An antibody Fv against a cyanobacterial epimerase/dehydratase family protein

Let us begin with the surface the antibody covered. The target was an NAD-dependent epimerase/dehydratase family protein from Oscillatoriales, possibly just one domain of it. The site ran along an exposed strand, with loops on one side and a helix on the other, and mixed hydrophobic side chains with charged ones.

The target sequence was: MKAFVTGANGFTGSNLVKAIQQQGYLVKGLVRKSSNLSRLANCDLELVYADLTNRQVLQEGMADVDTVDLLQK

The starting Fv was: VH: QVQLKQSGAELMKPGASVKISCKATGYTFTGYYMEWVKQRPGHGLEWIGEIFPGDGDTNYNEKFKGKATLTADTSSNTAYMQLSSLTSEDSAVYYCARNRQLLTGGHIYSLLEFWGQGTSVTVSS VL: DIQLTQSPASLSASVGETVTITCRASGNIGIGLAWYQQKQGKSPQLLVYNANKLADGVPSRFSGSGSGTQYSLKINSLQPEDFGNYYCQHTEGLPLTFGGGTKLELK

Predicted complex (target, then binder):
């Protein structure tokens, strides 16, 4: 019931968050601290701050979720 | 499991400085804001400020600018708060708490879900 | 800055009673309100977030309600472990602000 989505604030990521959320998943979205979150305005999610090269944040974000989507760019 | 372990109680003289530590385990220290909260008997809870350990950025409550200084050491996963020029008004229990940020309806809400055990600071008269 | 006014400041009740604590905000805060419980000598624990959502592990006898500027925490069928202090918090933006607290005591 939990999903981890990298690049959640991007075009592809935000649309994936919307689709997964509509299926009843709780979403963790990986974004940078400086990210523009406007594409997520109609989404509900926990924000996790790091870039994709931070292996520890990725490992911890993936550890307690049922589905992982690792988006590059 | 998320745990925040704070340093022990401090008995201080007026005019001194004290540095309180908050060691984080069970989560990525650099990925979440750390909040600091003051609790004084009869005054409830007051937000002091926050630090993002990932880049060292800080935000302070205006009341505590010049009083509190927040730092973080990513090699030891430890956040610090230094209190300067201590007076009896600084006698309190001080907490660190991890900020879990939720985006809901385009707004970001801060949840203080995990708290340290508190550090008592007593400034003698 | 948002100021939160809790009432009552203290409250005595018996086990099994239902109690309600209120929190009034100085401006519209929508769902940006949380409730914390603090037992004697312990750190605060999150009870309710986003005005009416129970935190994980919180018994269903707790419920939050309200919107705009008026918020309530209700405790049905009070248990011995529910006595302590309760704080509301404005959760959106900075500074984070807390209500003055409500002390719930065994009658």
């Amino acid at each position: 019931m939990k999903a981890f989505v990298t690049g959640a604030n991007g075009f592809t990521g935000s649309n994936l968050v919307k689709a997964i959320q509509q299926q009843g998943y709780l979403v963790k979205g990986l974004v940078r601290k400086s990210s523009n979150l406007s594409r997520l305005a109609n989404c509900d999610l926990e924000l996790v701050y790091a870039d994709l090269t931070n292996r520890q944040v990725l490992q911890e974000g993936m550890a307690d979720v049922d589905t992982v989507d690792l988006l590059q760019k | 499991q998320v745990q925040l372990k704070q340093s022990g109680a401090e008995l201080m003289k007026p005019g001194a400085s004290v540095k309180i530590s908050c060691k984080a385990t069970g989560y990525t220290f650099t990925g979440y804001y750390m909040e600091w909260v003051k609790q004084r008997p009869g005054h409830g809870l007051e937000w002091i400020g926050e630090i993002f350990p990932g880049d060292g950025d800080t935000n302070y409550n205006e009341k505590f600018k010049g009083k509190a200084t927040l730092t973080a050491d990513t090699s030891s996963n430890t956040a610090y708060m230094q209190l300067s020029s201590l007076t009896s008004e600084d006698s309190a229990v001080y907490y660190c708490a991890r900020n879990r940020q939720l985006l809901t309806g385009g707004h970001i809400y801060s949840l203080l879900e995990f708290w340290g055990q508190g550090t008592s600071v007593t400034v003698s008269s | 800055d948002i100021q939160l006014t809790q009432s009552p400041a203290s409250l005595s009740a018996s086990v099994g009673e239902t109690v309600t604590i209120t929190c009034r905000a100085s401006g519209n805060i929508g769902i940006g309100l949380a409730w914390y419980q603090q037992k004697q000598g312990k750190s605060p624990q999150l009870l309710v977030y986003n005005a009416n959502k129970l935190a994980d592990g919180v018994p269903s006898r707790f419920s939050g309600s309200g919107s705009g500027t008026q918020y309530s925490l209700k405790i049905n069928s009070l248990q011995p472990e529910d006595f302590g202090n309760y704080y509301c918090q404005h959760t959106e933006g900075l500074p984070l602000t807390f209500g003055g607290g409500t002390k719930l005591e065994l009658k």

All the structures and binding changes I will describe came from computation, and none was measured. H: and L: mark the antibody's heavy and light chains, and residues without a prefix belong to the target. Numbering is sequential along each chain, without an antibody scheme.

At the outset, CDR-H3 lay along the strand from Leu45 to Tyr49, CDR-H2 met Lys33, and CDR-H1 reached the helix at Val57 and Glu60. Each round was built on the current lead and compared with it.

Round one combined H:glycine 31 to arginine with H:leucine 103 to valine. The glycine, in CDR-H1, only grazed Tyr49. The leucine, in CDR-H3, rested against Leu40, Leu45 and Leu47 and shared a backbone hydrogen bond with Leu45. The predicted verdict on binding was far worse. The model could not place the antibody reliably, leaving no contacts to inspect. Valine may have been too short for that leucine cluster, but the bulky, charged arginine could also have been responsible.

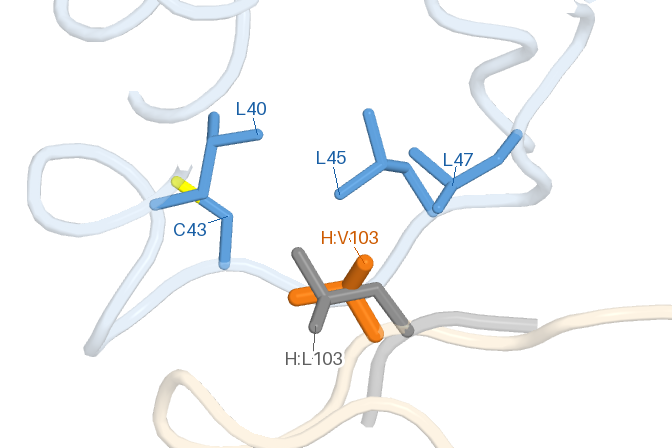
H:leucine 103 to valine near Leu40, Leu45 and Leu47, with the old side chain in gray, the new one in orange and target residues in blue. In every panel, a dashed line is a polar contact in that particular model; some don't hold up in repeat predictions, and the text doesn't count them.

Round two paired H:tyrosine 27 to isoleucine, at a CDR-H1 residue that brushed Gln56 and Glu60, with H:leucine 103 to isoleucine at the cluster. This variant was predicted to bind far worse, again without a trustworthy arrangement. Isoleucine, like valine, branches next to the backbone and may have fitted awkwardly, although the pairing left the cause open.

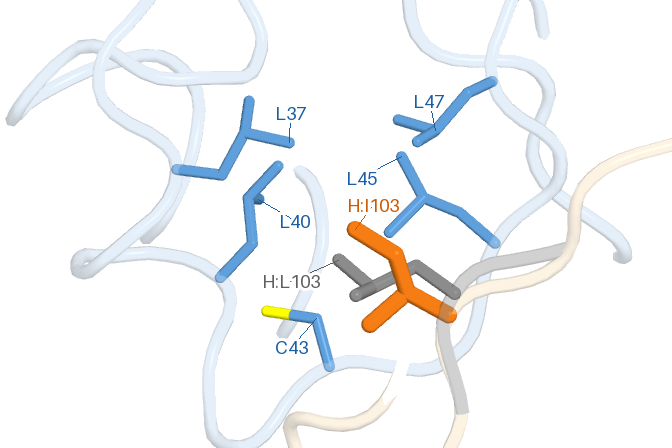
H:leucine 103 to isoleucine beside Leu37, Leu40, Leu45 and Leu47.

Round three changed H:leucine 102 to lysine, where the leucine lay against Glu46. Once assessed, the binder was expected to perform like the current lead, which stayed. The lysine barely reached Leu45 and Glu46 and formed no salt bridge, so the original packing probably mattered little.

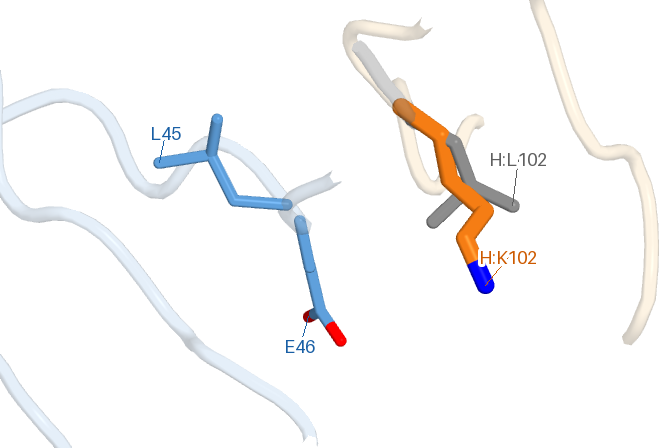
H:leucine 102 to lysine beside Leu45 and Glu46.

Round four tested H:leucine 103 to aspartate alone, at the contact with Leu40, Leu45 and Leu47. Predicted binding worsened sharply, and no dependable complex emerged. Here we can assign the effect to one position. The likely reason was the cost of taking a charged group out of water and setting it among leucines.

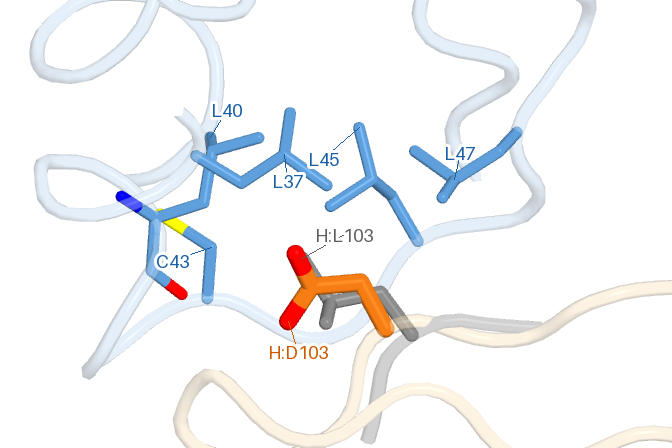
H:leucine 103 to aspartate among Leu37, Leu40, Leu45 and Leu47.

Round five changed H:glycine 105 to isoleucine in CDR-H3, where the glycine's backbone hydrogen-bonded to Asp44. The variant was predicted to bind worse. That bond disappeared, and the isoleucine only skimmed Ala41, Cys43 and Asp44. New contacts from H:Thr28 to Glu60 and Gly61, and from H:Tyr32 to Val48, did not compensate. The loop may have needed glycine's flexibility here.

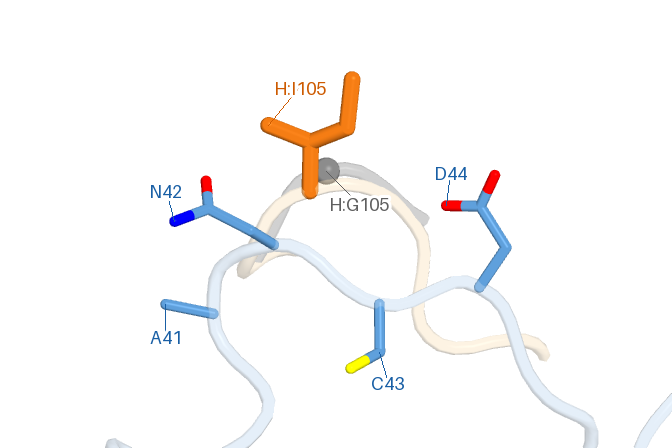
H:glycine 105 to isoleucine near Ala41, Cys43 and Asp44.

Round six brought H:threonine 28 to alanine and H:isoleucine 108 to methionine. The threonine touched Val57 and hydrogen-bonded to Glu60 through both side chain and backbone, while the isoleucine rested on Leu47. In the prediction, this binder matched the current lead and did not replace it. Alanine kept the backbone bond and met Gln56 and Val57, and methionine still covered Leu47. Elsewhere, H:Thr30 bonded to Asn54 and H:Tyr32 met Val48. The threonine hydroxyl seemed dispensable.

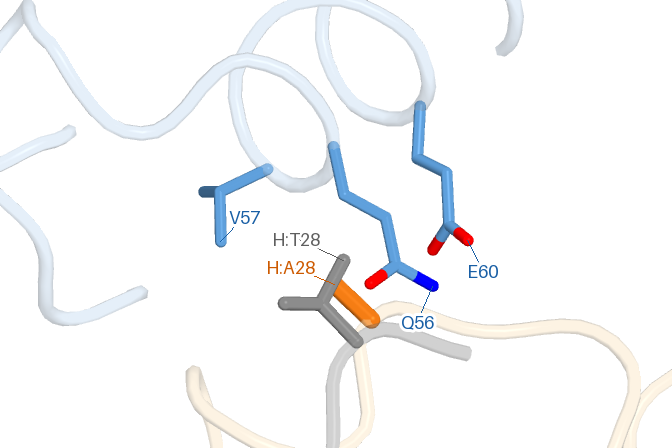
H:threonine 28 to alanine beside Gln56, Val57 and Glu60.

Round seven joined H:tyrosine 33 to asparagine with H:glutamine 101 to tyrosine. H:Tyr33 scarcely touched Lys33, whereas H:Gln101 paired its backbone with Leu47 and both packed against and hydrogen-bonded to Tyr49. The computed verdict was much weaker binding, with no credible placement. A rigid ring at H:101 might have crowded the strand, or losing the ring at H:33 might have unsettled the antibody's loops.

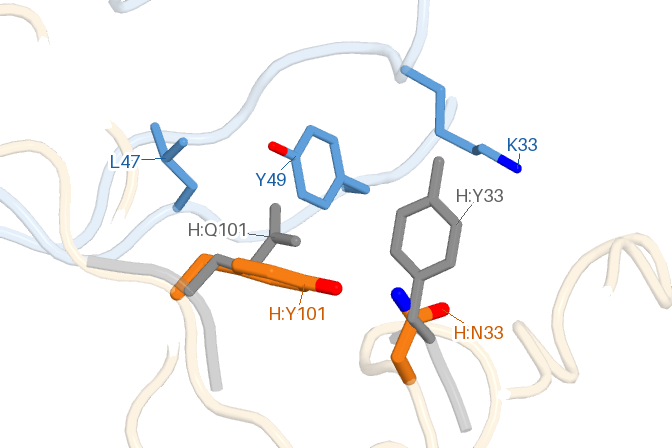
H:glutamine 101 to tyrosine and H:tyrosine 33 to asparagine, with Lys33, Leu47 and Tyr49.

Round eight changed H:phenylalanine 52 to isoleucine in CDR-H2, where the ring lay against Lys33 and Tyr49. The variant was predicted to bind about as well and was not adopted. Isoleucine kept both partners, while H:Thr28 gained packing on Glu60, and H:Tyr32 on Glu46 and Val48. Hydrophobic bulk apparently sufficed without an aromatic ring.

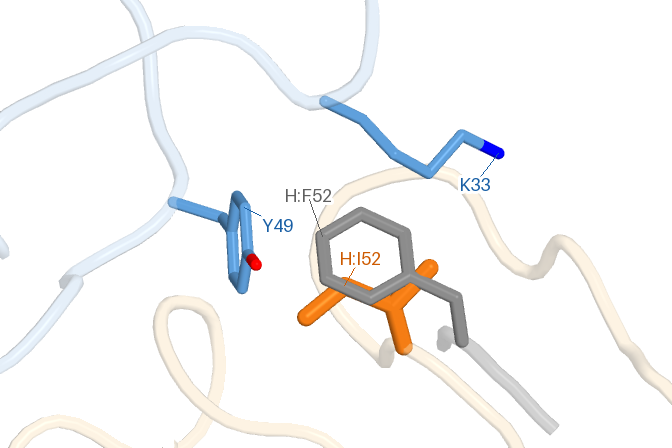
H:phenylalanine 52 to isoleucine against Lys33 and Tyr49.

Round nine tried H:threonine 28 to phenylalanine, at the residue that touched Val57 and bonded to Glu60. The assessment put predicted binding level with the current lead, which remained in place. The ring lay against Val48, Val57 and Glu60, and H:Tyr32 also reached Val48, but the hydrogen bonds to Glu60 were gone. Added packing may have offset their loss.

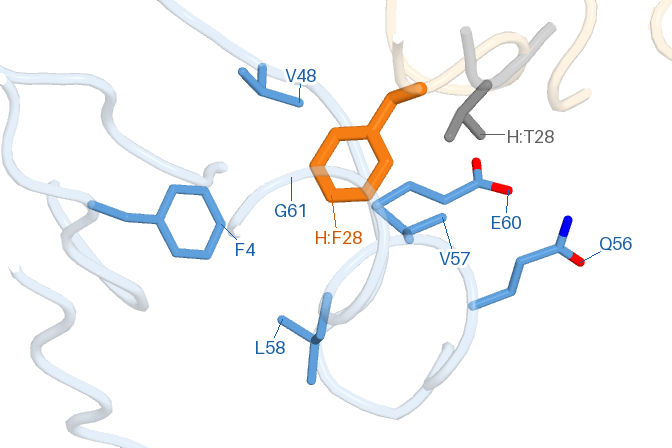
H:threonine 28 to phenylalanine near Val48, Val57 and Glu60.

Round ten combined H:leucine 103 to arginine, at the leucine cluster, with H:glycine 106 to isoleucine, where the glycine shared a backbone hydrogen bond with Ala41. Predicted binding fell steeply, and the model settled on no convincing complex. A charge among the leucines would fit the aspartate result, though replacing a loop glycine could have hurt too.

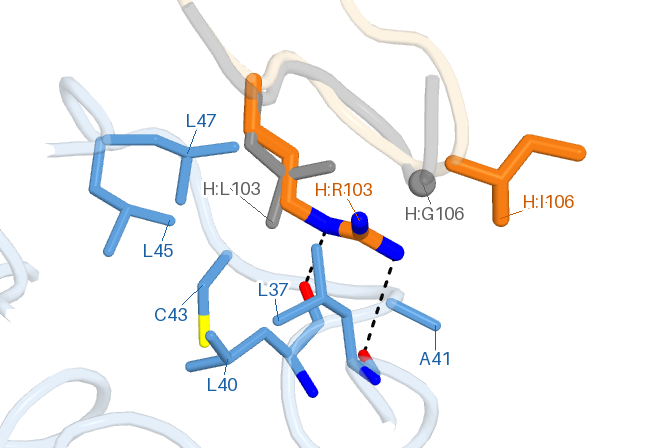
H:leucine 103 to arginine and H:glycine 106 to isoleucine, near Leu40, Ala41, Leu45 and Leu47.

Round eleven paired H:threonine 28 to alanine, at the contact with Val57 and Glu60, with H:leucine 103 to tryptophan, against Leu40, Leu45 and Leu47. The variant was predicted to bind better and became the current lead. Tryptophan retained the leucine's contacts, extended to Leu37 and hydrogen-bonded to the backbone of Leu40. Alanine kept its backbone bond to Glu60, and H:Tyr32 met Val48. Since the alanine had appeared in a neutral pair earlier, I suspect the large ring filled the cluster more fully, but neither substitution was tested alone.

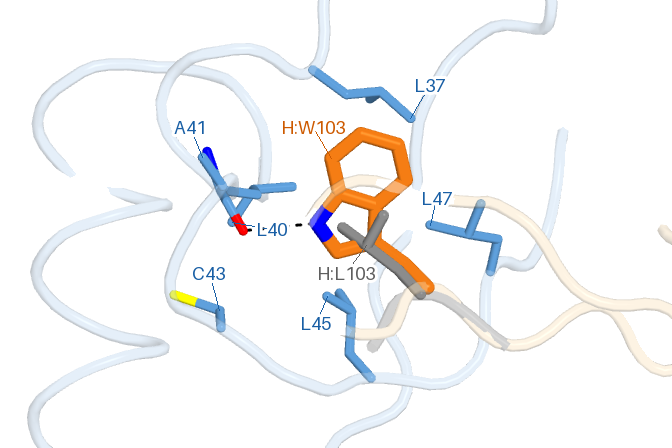
H:leucine 103 to tryptophan among Leu37, Leu40, Leu45 and Leu47.

Round twelve made H:glycine 31 to isoleucine together with H:tyrosine 32 to phenylalanine. By now the glycine shared a backbone hydrogen bond with Tyr49, and the tyrosine bonded to Glu46 and leaned on Val48. This binder was predicted to underperform the current lead. Isoleucine touched Val57 but lacked the Tyr49 bond, and phenylalanine hardly reached Glu46. H:Ala28 lost Val57, while H:Gly105 bonded to Asp44. Removing the tyrosine hydroxyl may have loosened the loop's hold on the strand.

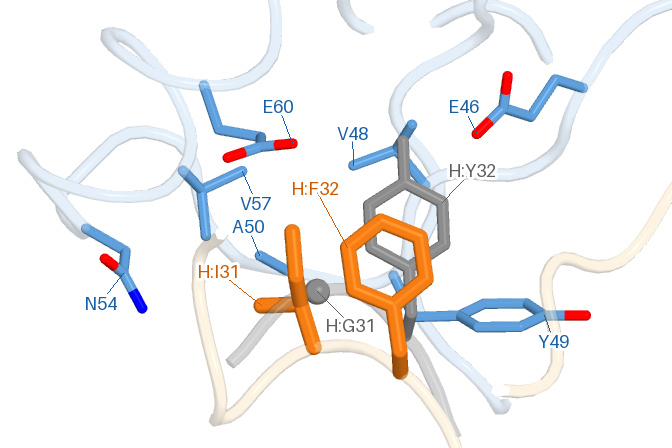
H:glycine 31 to isoleucine and H:tyrosine 32 to phenylalanine, with Glu46, Val48, Tyr49 and Val57.

Round thirteen took H:glycine 31 to isoleucine, at the backbone bond to Tyr49, with H:histidine 107 to threonine, at a CDR-H3 residue with no lasting target contact. The verdict was improved predicted binding, and both substitutions entered the current lead. This time isoleucine kept the backbone bond and packed against Val48 and Tyr49. H:Tyr32 gained a bond to Lys28, although H:Ala28 lost Val57 and H:Asp55 came near the like-charged Asp51. The extra packing plausibly helped, but the threonine, still out of contact, could have acted through loop shape.

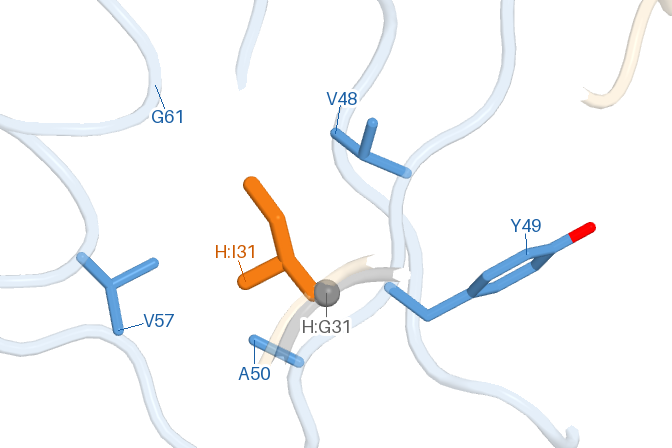
H:glycine 31 to isoleucine beside Val48, Tyr49 and Val57.

Round fourteen changed H:aspartate 57 to glutamate, at a CDR-H2 salt bridge with Lys33. The variant was expected to bind about equally well, so the aspartate stayed. The bridge survived, presumably because the flexible lysine could accommodate either length of acid.

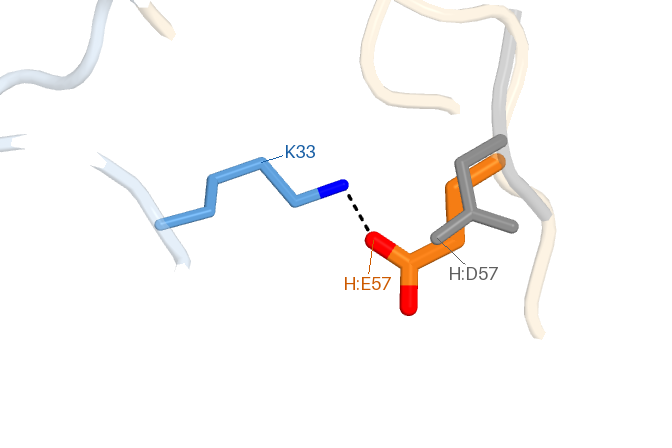
H:aspartate 57 to glutamate opposite Lys33.

Round fifteen tested H:tyrosine 32 to serine, where the tyrosine bonded to Lys28 and Glu46 and rested on Val48. On assessment, predicted binding fell short of the current lead. Serine made no stable contact, and H:Ile31 and H:Tyr33 lost their packing on Tyr49, although H:Gly105 bonded to Asp44. Taken with the phenylalanine variant, this suggested that the position needed both the ring's reach and the hydroxyl at its tip.

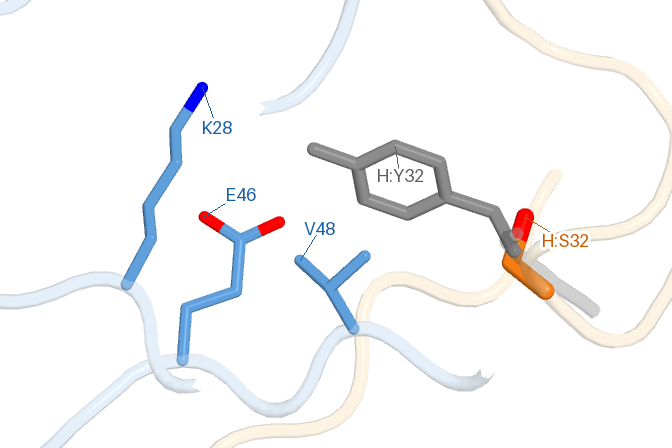
H:tyrosine 32 to serine near Lys28, Glu46 and Val48.

Round sixteen changed H:tyrosine 27 to threonine, at a residue that by then had no steady contact with the target. Predicted binding improved, and this became the current lead. Threonine settled against Ala63, while Glu60 gained hydrogen bonds from the backbones of H:Phe29 and H:Thr30 and from the H:Thr30 side chain. The smaller, polar residue probably let CDR-H1 sit more closely on the helix.

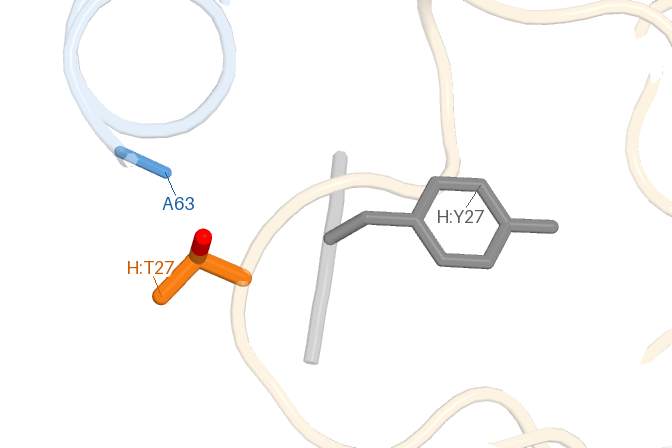
H:tyrosine 27 to threonine beside Ala63.

Round seventeen combined H:glutamine 101 to lysine with L:alanine 51 to valine. The glutamine still bonded to Tyr49 and the backbone of Leu47, while the CDR-L2 alanine had no steady target contact. The variant was predicted to bind worse. Lysine kept the backbone pairing and lay against Tyr49 but lost the hydrogen bond to it, and a new bond from H:Thr104 to Asp44 did not make up the difference. The valine stayed clear of the target, so losing the glutamine amide was the likelier, though unproven, cause.

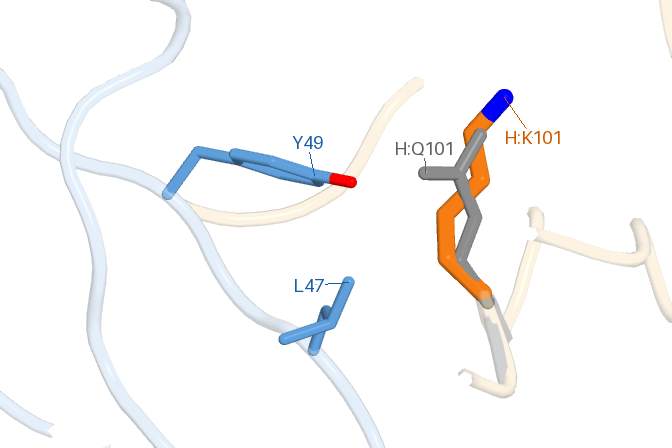
H:glutamine 101 to lysine beside Leu47 and Tyr49.

The best design overall was therefore the lead from round sixteen, carrying H:Thr27, H:Ala28, H:Ile31, H:Trp103 and H:Thr107 with an unchanged light chain. It was predicted to bind far better than the starting Fv, with moderate confidence in the modelled interface.

Its sequence was: VH: QVQLKQSGAELMKPGASVKISCKATGTAFTIYYMEWVKQRPGHGLEWIGEIFPGDGDTNYNEKFKGKATLTADTSSNTAYMQLSSLTSEDSAVYYCARNRQLWTGGTIYSLLEFWGQGTSVTVSS VL: DIQLTQSPASLSASVGETVTITCRASGNIGIGLAWYQQKQGKSPQLLVYNANKLADGVPSRFSGSGSGTQYSLKINSLQPEDFGNYYCQHTEGLPLTFGGGTKLELK

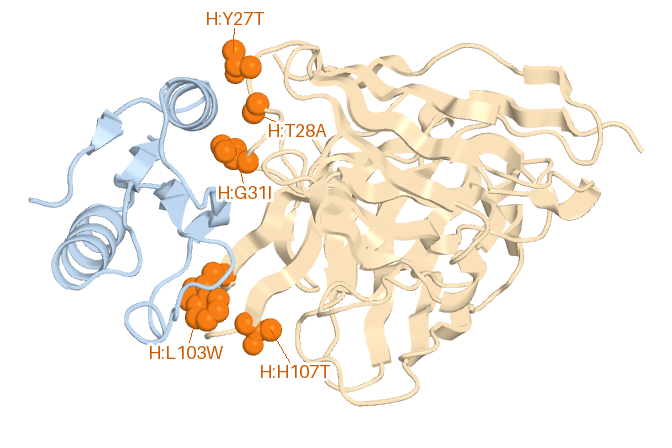
The whole final complex, with the target in pale blue, the binder in pale orange and side chains that differ from the start as orange spheres.

So what did this target want from a binder? The predictions favored a heavy-chain grip on the exposed strand, with backbone hydrogen bonds from H:103 to Leu45, H:101 to Leu47 and H:31 to Tyr49. They favored a large hydrophobic side chain at H:103, with tryptophan covering Leu37, Leu40, Leu45 and Leu47. Along the strand they favored glutamine at H:101, tyrosine at H:32 to bridge Lys28 and Glu46, and probably isoleucine beside it at H:31. At the helix they favored threonine at H:27, with the following loop bonded to Glu60.

The salt bridges from H:Asp55 and H:Asp57 to Lys33 and from H:Arg100 to Glu46 persisted, though their importance was not tested by removal. There appeared to be latitude at H:28 and H:102, in the choice of hydrophobic residue at H:52 and H:108, and in the length of the acid at H:57. The predictions argued against charge at H:103, bulk at H:105 and trimming H:Tyr32. More tentatively, since these changes came in pairs, they also argued against valine or isoleucine at H:103 and against replacing H:Gln101 or H:Gly106.